Changing a minibinder against a Streptomyces DUF3558 protein

The target is a DUF3558 domain-containing protein from Streptomyces marincola.

Target sequence: MTAYRSFSRSGAPILLGLAVLLTACSGDDTNYAIPAEICETAIAPETLQVLLPPGDEFEAASAPVSTTVTCEVSIDSRLYIDITGYAVVGALDPSEHARALQLENSVEENWGVGMPAVLADKGALVSLPCGAGDGTDAMLVQILVIGDHVPENERRQRVTDFTRSYVTGLAEQLDCDARPASAGPT

Starting binder sequence: MKKKIFSQVYKPIKGKNRQPPIYFYLDLNEMSPEEIIEKVADVADISYEEAAELFYEAYEELNQ

Modelled complex:
């Protein structure tokens, strides 16, 4: 009976996870797990993990009561990912917002019909053609990645991979047919 | 020579003191000013007069 219930049954063997939470208090270690969803949006955990620093406590929280989507990801009470979805009426070119944010090392991509994206080292902007209700047509998804812990030569690609994962999950959550096209440029 | 109108309008949330933003990116090549004002008023749940003020403020900025 060597089955490690700490795998897919992480709930049950992780009743013993007290040691993981308490004894792994090293500042250079990652002592948190990334959930398969953040703020009710499904994600690929590996795409989020590579944007976050080592630490002990993972938290993902939404702002209370909003017609917009929000998700703030913190490690040890420090913000590293800030996601906001703004309701939009009409047609949006996210490059206009990207210039206002002064996103460095940015590229423009077309993720399918009505889904232009700006992808950069410190964040992304995607126009997701999914209305939030109330006569809106799209959502401007803004993802900000905070901090200097990600290697600079990998940063935009990691932001891109996470953004694609999050937008896919968000579209599903909104019961919307839009999905990022498989272009995958780097 | 027509130009798009860009506007931010805060929609009141009944029973809350926070007002989330709604972005309006509407094209004067596709909609008349009155159609834009009516759309803004309807979606943002504000009066026609308030929407008109926002529209013409944005329109003046566009023409400067």
């Amino acid at each position: 009976m060597t089955a490690y219930r700490s795998f897919s049954r992480s709930g049950a063997p992780i009743l013993l996870g007290l040691a993981v939470l308490l004894t792994a208090c090293s500042g250079d270690d990652t002592n948190y797990a990334i959930p398969a969803e953040i703020c009710e949006t499904a994600i690929a955990p590996e795409t989020l993990q590579v944007l976050l620093p080592p630490g002990d406590e993972f938290e993902a929280a939404s702002a209370p009561v909003s017609t917009t989507v929000t998700c703030e990801v913190s490690i040890d009470s420090r913000l590293y990912i800030d996601i906001t979805g703004y309701a939009v009426v009409g047609a949006l070119d996210p490059s206009e917002h990207a210039r206002a944010l002064q996103l460095e090392n940015s590229v423009e991509e077309n993720w399918g019909v009505g889904m232009p994206a700006v992808l950069a080292d410190k964040g992304a902007l995607v126009s997701l053609p999914c209305g939030a209700g109330d006569g809106t047509d799209a959502m401007l998804v803004q993802i900000l990645v905070i901090g200097d812990h990600v290697p600079e030569n990998e940063r935009r690609q990691r932001v891109t991979d996470f953004t694609r994962s999050y937008v896919t999950g968000l579209a599903e959550q909104l019961d919307c047919d839009a999905r990022p096209a498989s272009a995958g440029p780097t | 020579m027509k130009k798009k109108i860009f506007s931010q309008v805060y929609k009141p949330i009944k029973g809350k003191n926070r007002q989330p933003p709604i972005y309006f990116y509407l094209d004067l090549n596709e909609m008349s000013p009155e159609e834009i004002i009516e759309k803004v008023a309807d979606v943002a749940d504000i009066s026609y007069e308030e929407a008109a003020e926002l529209f013409y403020e944005a329109y003046e900025e566009l023409n400067q």

All structures and binding outcomes here are inferred by computation, and none has been measured.

The binder's Asn17 sits in a loop and makes no lasting contact with the target. True or false: changing Asn17 to Gly would cost some binding.

Prediction: False; it gains binding, and this mutant becomes the incumbent, the design that further changes build on. Gly17 makes no contact either, but nearby Gln19 now hydrogen-bonds to the backbone of target Val65 and Thr67. Glycine's flexibility may let the loop settle closer.

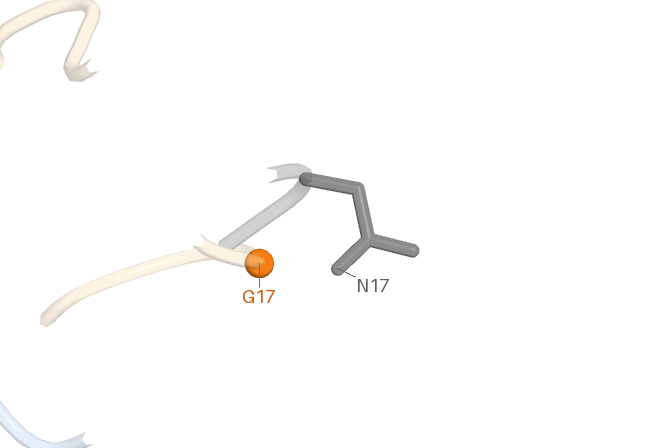
Asn17 to Gly, with the old residue gray and the new orange; target residues, otherwise blue, are too distant to draw. The close-ups each come from a single predicted structure, whose polar contacts are dashed; the discussion ignores those that don't recur across predictions.

Binder Lys16 rests against target Val65, and Ile22, in the binder's second strand, against target Ala87. Would a mutant with Lys16 to Thr and Ile22 to Leu bind the target better or worse than the incumbent?

Prediction: Far worse than the incumbent. No reliable bound arrangement emerges. Leucine may suit the strand less than beta-branched isoleucine, but this mutant cannot separate the two changes.

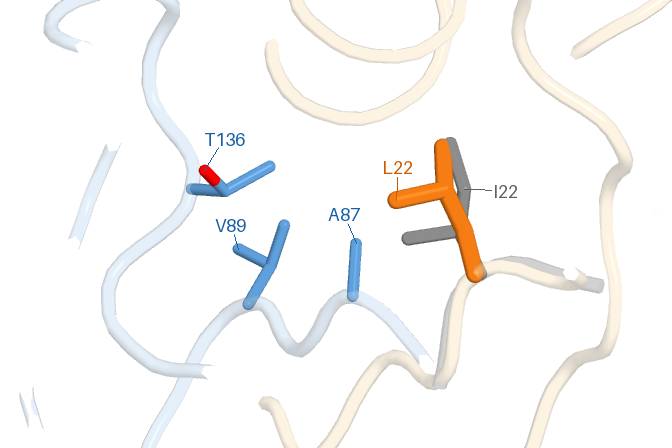
Ile22 to Leu, beside target Ala87, Val89 and Thr136.

Binder Lys4 grazes target Ala91, Gln19 bonds to target Val65 and Thr67, and Ile22 meets target Ala87. Could Lys4 to Arg, Gln19 to Lys and Ile22 to Ala weaken the interaction?

Prediction: Yes, it likely weakens greatly. The binder cannot be placed with confidence, perhaps because it gives up glutamine's hydrogen bonds and isoleucine's bulk together.

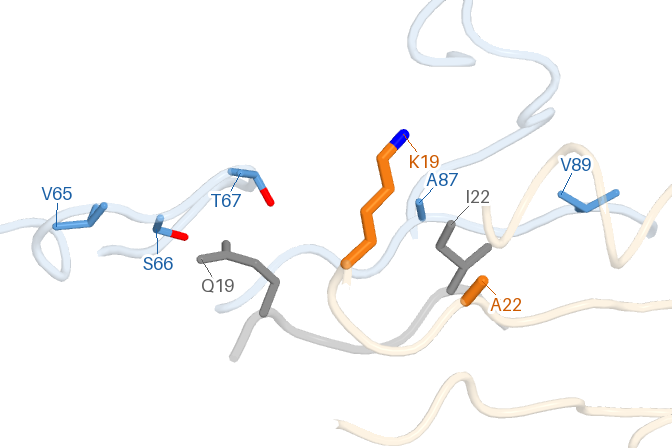
Gln19 to Lys and Ile22 to Ala, with target Val65, Thr67 and Ala87.

In the binder's second strand, Pro20 touches target Thr68 and Tyr86, while Tyr23 lies against target Tyr86, His97 and Leu140. Leu54, in its second helix, makes no steady contact. Does changing Pro20 to Glu, Tyr23 to Leu and Leu54 to Glu weaken the interaction?

Prediction: No, it tightens, and this is the new incumbent. Glu20 hydrogen-bonds to the target backbone from Ser66 to Thr68 and to the Ser66 and Thr67 side chains. Leu23 trades target His97 for Val88, keeping the backbone bonds to Ala87 and Val89. Binder Arg18 gains a bond to target Pro64 as Gln19 lets go. A carboxylate plausibly suits this loop's amides and hydroxyls, though no change is isolated.

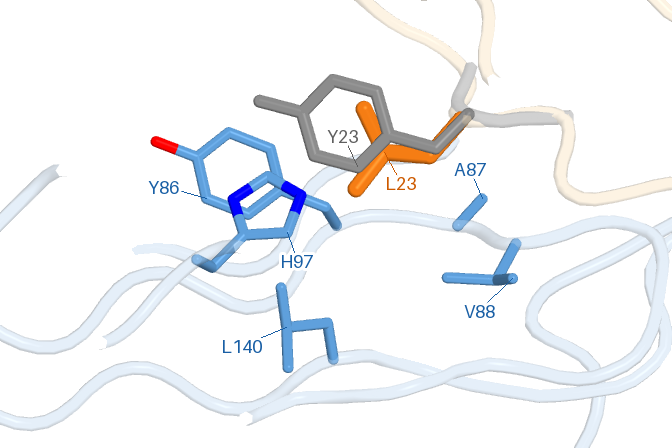
Tyr23 to Leu, among target Tyr86, Val88, His97 and Leu140.

Binder Arg18 and Glu20 now hold that target loop, and Val43, in the first helix, contacts target Val89 and Gly135. Following Arg18 to Trp, Glu20 to Ile and Val43 to Ala, how does the binder compare with the incumbent?

Prediction: It binds far worse, with no convincing docked structure. Isoleucine cannot replace glutamate's side-chain hydrogen bonds and alanine offers less packing surface, so both may contribute.

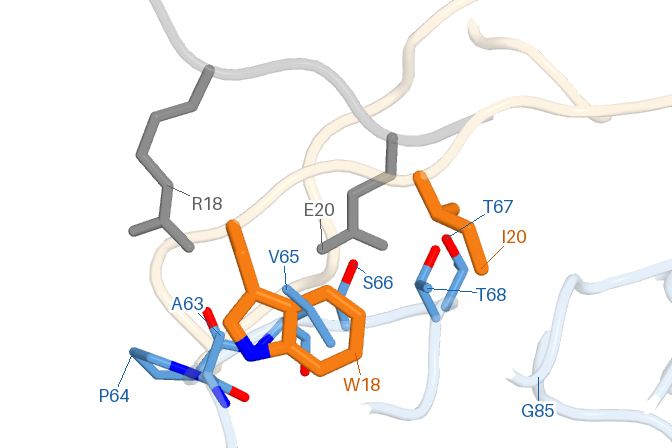
Glu20 to Ile and Arg18 to Trp, along target Pro64 to Thr68.

Neither Ser7, in the binder's first strand, nor its loop residue Lys16 steadily touches the target in the incumbent. How would you characterise the impact of Ser7 to Met and Lys16 to Thr on the bound state?

Prediction: It is stabilised, and both changes join the incumbent. Neither new residue makes steady contact, but binder Lys11 gains a salt bridge to target Asp134, so the benefit appears indirect. Tolerance of Thr16 here casts suspicion on Leu22 in the earlier pairing.

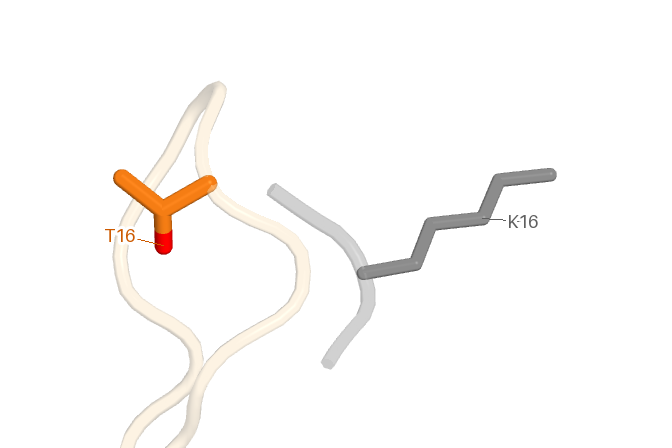
Lys16 to Thr, with no target residue near enough to draw.

Binder Val43 nestles against target Val89 and Gly135. True or false: Val43 to Leu would cost some binding.

Prediction: True, binding is reduced. Leu43 touches the same partners, but the binder loses its Lys11 salt bridge and two of Glu20's bonds to the target backbone. The longer side chain may nudge the binder out of position.

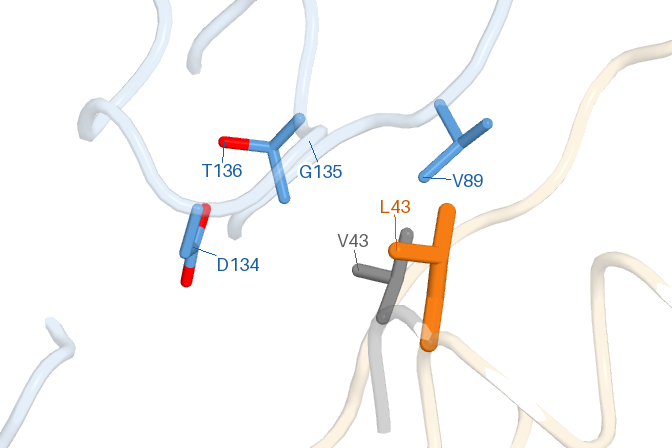
Val43 to Leu, near target Val89, Asp134 and Gly135.

Binder Lys2 brushes target Glu96, and Lys39, in the first helix, leans on target Val89. Would a mutant with Lys2 to Asn and Lys39 to Phe bind better or worse?

Prediction: Far worse than the incumbent. Phe39 still reaches target Val89, but binder Leu26 and Val43 lose it, and the salt bridge goes. The rigid ring may crowd out its neighbours.

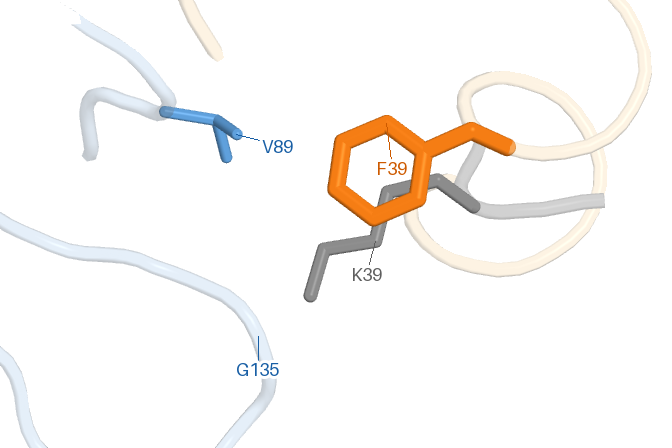
Lys39 to Phe, with target Val89 and Gly135.

Binder Ile13 skims target Ser66, and Pro21 sits against target Tyr86. Binder Tyr25 pairs with the target backbone, contacts Leu92 and hydrogen-bonds to His97. Could Ile13 to Leu, Pro21 to Asp and Tyr25 to Phe weaken the interaction?

Prediction: Yes, and severely, leaving no dependable model of the complex. Phenylalanine lacks tyrosine's hydroxyl, and aspartate puts charge beside an aromatic ring; either could matter.

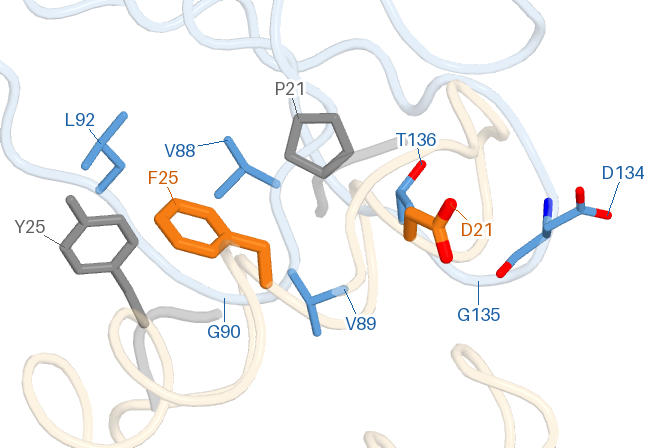
Tyr25 to Phe and Pro21 to Asp, with target Val88, Val89 and Leu92.

Binder Gly17 has no steady partner, Glu20 grips the target loop, and Leu23 contacts target Tyr86 and Val88. Does changing Gly17 to Asp, Glu20 to Pro and Leu23 to Tyr weaken the interaction?

Prediction: Yes, it weakens. Tyr23 regains target His97, but Pro20 merely rests against target Thr67, and binder Arg18 releases target Pro64. Losing the loop's hydrogen bonds is a likely cause.

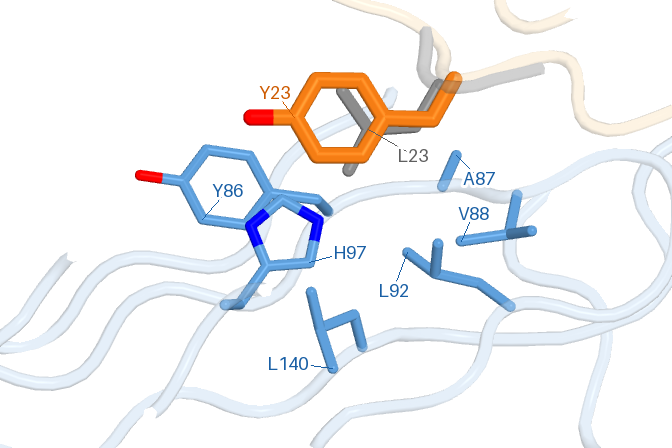
Leu23 to Tyr, among target Tyr86, Val88 and His97.

Binder Arg18 bonds to the backbone of target Pro64, while Lys39 flanks target Val89. Following Arg18 to Val and Lys39 to Asn, how does the mutant compare with the incumbent?

Prediction: It binds worse. Val18 finds target Val65, but Asn39 hardly reaches Val89, and the salt bridge disappears. Both replacements may be too short to do the old jobs.

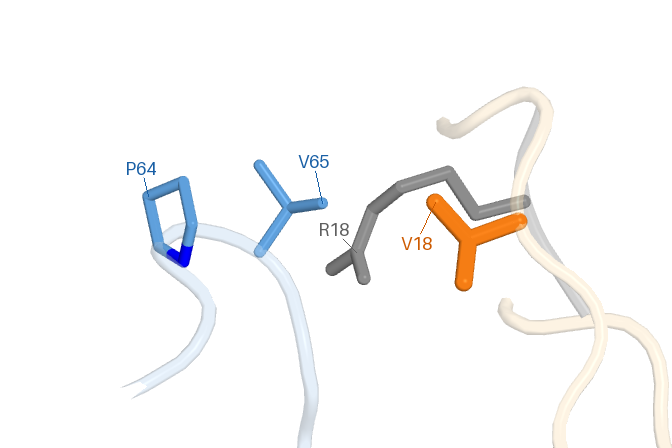
Arg18 to Val, beside target Pro64 and Val65.

Binder Leu23 lies on target Tyr86 and Val88, while Leu26 and Lys39 share target Val89. What impact would Leu23 to Tyr, Leu26 to Phe and Lys39 to Thr have on the bound state?

Prediction: It is strongly destabilised. Tyr23 exchanges target Val88 for His97 and Leu140, and Phe26 keeps target Val89, which Thr39 only grazes. Binder Arg18 and Glu20 each lose a hydrogen bond, suggesting that repacking here disturbs the hold on the loop.

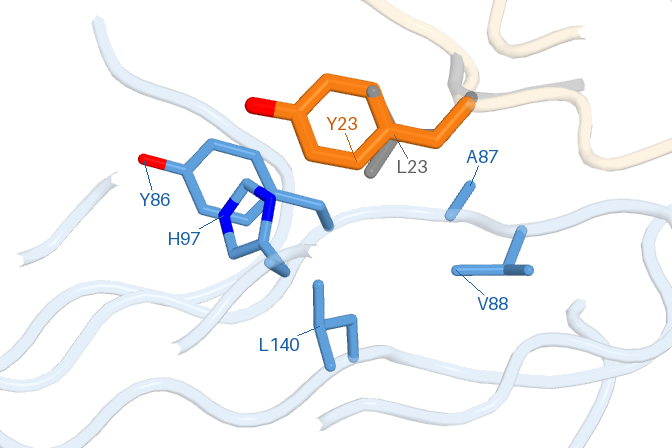
Leu23 to Tyr, with target Tyr86, His97 and Leu140.

Binder Lys4 lightly touches target Ala91, and Leu26 presses on target Val89. True or false: Lys4 to Ile with Leu26 to Ser would cost some binding.

Prediction: True, some binding is lost. Neither new residue keeps a steady contact. Small, polar serine probably leaves the target's valine less well covered.

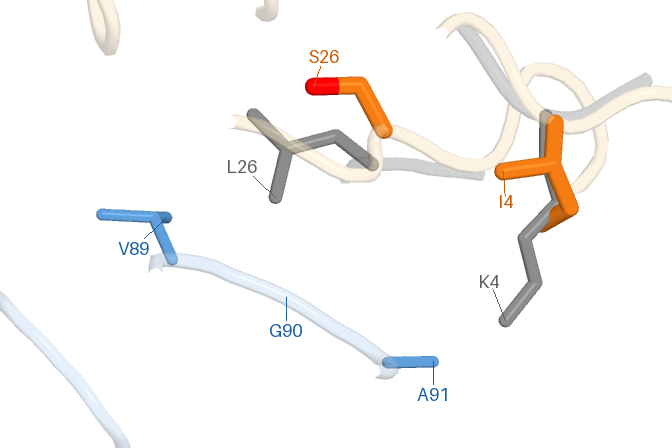
Leu26 to Ser and Lys4 to Ile, near target Val89, Gly90 and Ala91.

Consider binder Leu26 alone, again on target Val89. Would the Leu26 to Met mutant bind better or worse?

Prediction: Neither; about the same, so the incumbent stays. Met26 keeps that contact, and binder Ile22 settles against target Ala87. A similarly sized nonpolar chain seems sufficient.

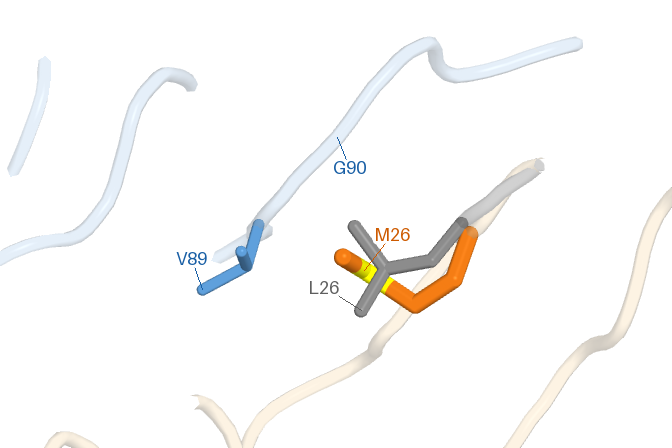
Leu26 to Met, beside target Val89 and Gly90.

Binder Arg18 holds target Pro64, Leu23 meets target Tyr86 and Val88, and Val43 meets target Val89 and Gly135. Could Arg18 to Ile, Leu23 to Ile and Val43 to Lys weaken the interaction?

Prediction: Yes, it likely weakens sharply. Ile23 and Lys43 retain those partners, but Ile18 loses contact and the salt bridge breaks. A long, charged side chain may be costly in valine's snug site.

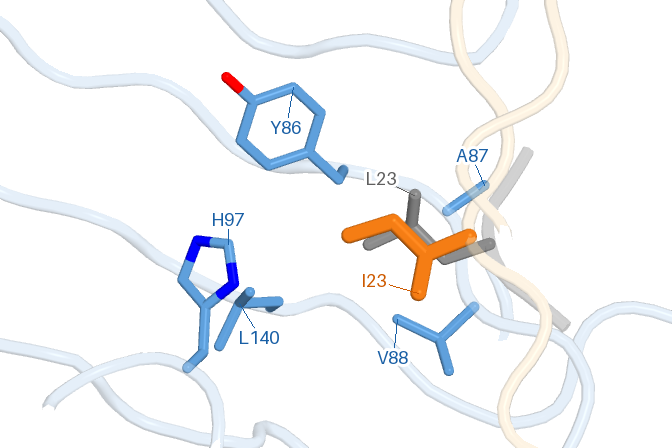
Leu23 to Ile, among target Tyr86, Ala87 and Val88.

Binder Glu20 bonds to target Ser66 through Thr68, while Ile22 only brushes target Ala87, Val89 and Thr136. Does changing Glu20 to Lys and Ile22 to Leu weaken the interaction?

Prediction: Yes, it does. Leu22 remains peripheral. Lys20 forms a salt bridge with target Asp134, but binder Lys11 loses its own, and the loop bonds from positions 18 and 20 vanish. One relocated charge pair apparently cannot replace that network.

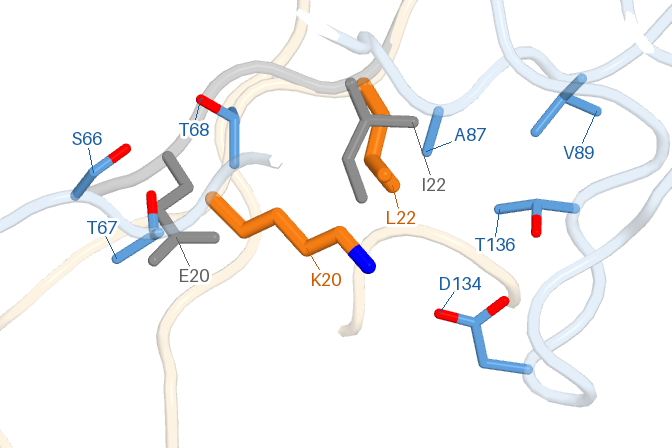
Glu20 to Lys and Ile22 to Leu, with target Thr67, Ala87 and Asp134.

Binder Ile22 skims target Ala87, Phe24 covers target Val89, and Tyr25 engages target Leu92 and His97. Following Ile22 to Gln, Phe24 to Leu and Tyr25 to Ser, how does the binder compare with the incumbent?

Prediction: It binds far worse, and its placement becomes uncertain. Removing two aromatic rings probably strips much of the packing from the paired strand.

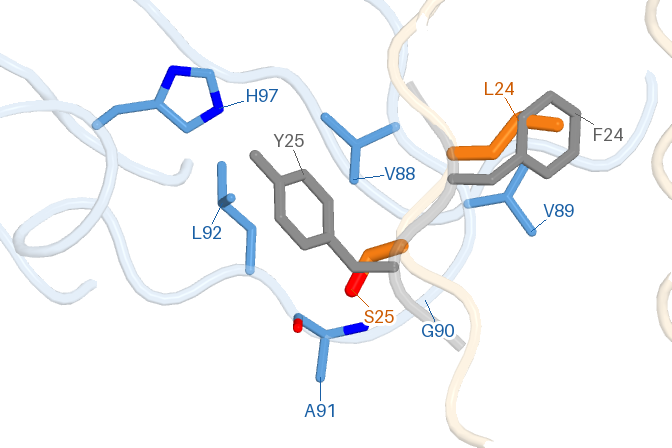
Tyr25 to Ser and Phe24 to Leu, near target Val89, Leu92 and His97.

The best design overall carries Ser7 to Met, Lys16 to Thr, Asn17 to Gly, Pro20 to Glu, Tyr23 to Leu and Leu54 to Glu. It is predicted to bind far better than the start, with a confidently modelled interface.

Final binder sequence: MKKKIFMQVYKPIKGTGRQEPILFYLDLNEMSPEEIIEKVADVADISYEEAAEEFYEAYEELNQ

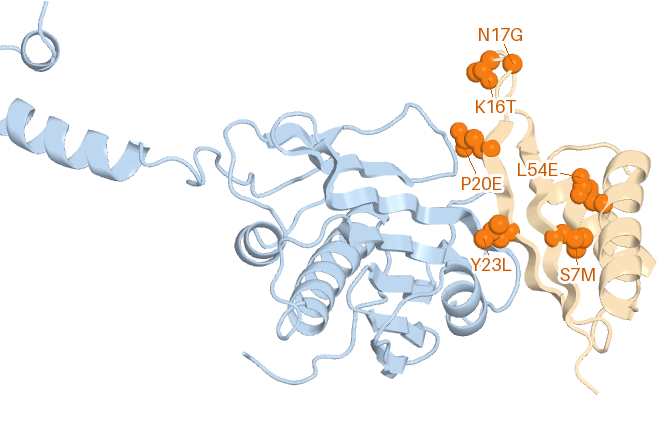
The final complex, with the target pale blue, the binder pale orange and the changed side chains as orange spheres.

What does this target want? The predictions favor a binder strand whose positions 23 and 25 pair with the backbone of target Ala87, Val89 and Ala91. Along it, they favor nonpolar Pro21 and Leu23 against target Tyr86, and Tyr25 reaching target Leu92 and His97. Binder Phe24, Leu26, Lys39 and Val43 enclose target Val89, with methionine acceptable at 26 and valine preferred to leucine at 43.

Around this core, the favored polar contacts are binder Glu20 with the target's Ser66 to Thr68 loop, Arg18 with target Pro64, and Lys11 with target Asp134, while glycine suits the binder's loop at 17. Although most changes come in groups, the predictions argue against replacing Glu20, Ile22 or Tyr25, putting serine at 26, using an aromatic or short side chain at 39, or enlarging the residue at 43.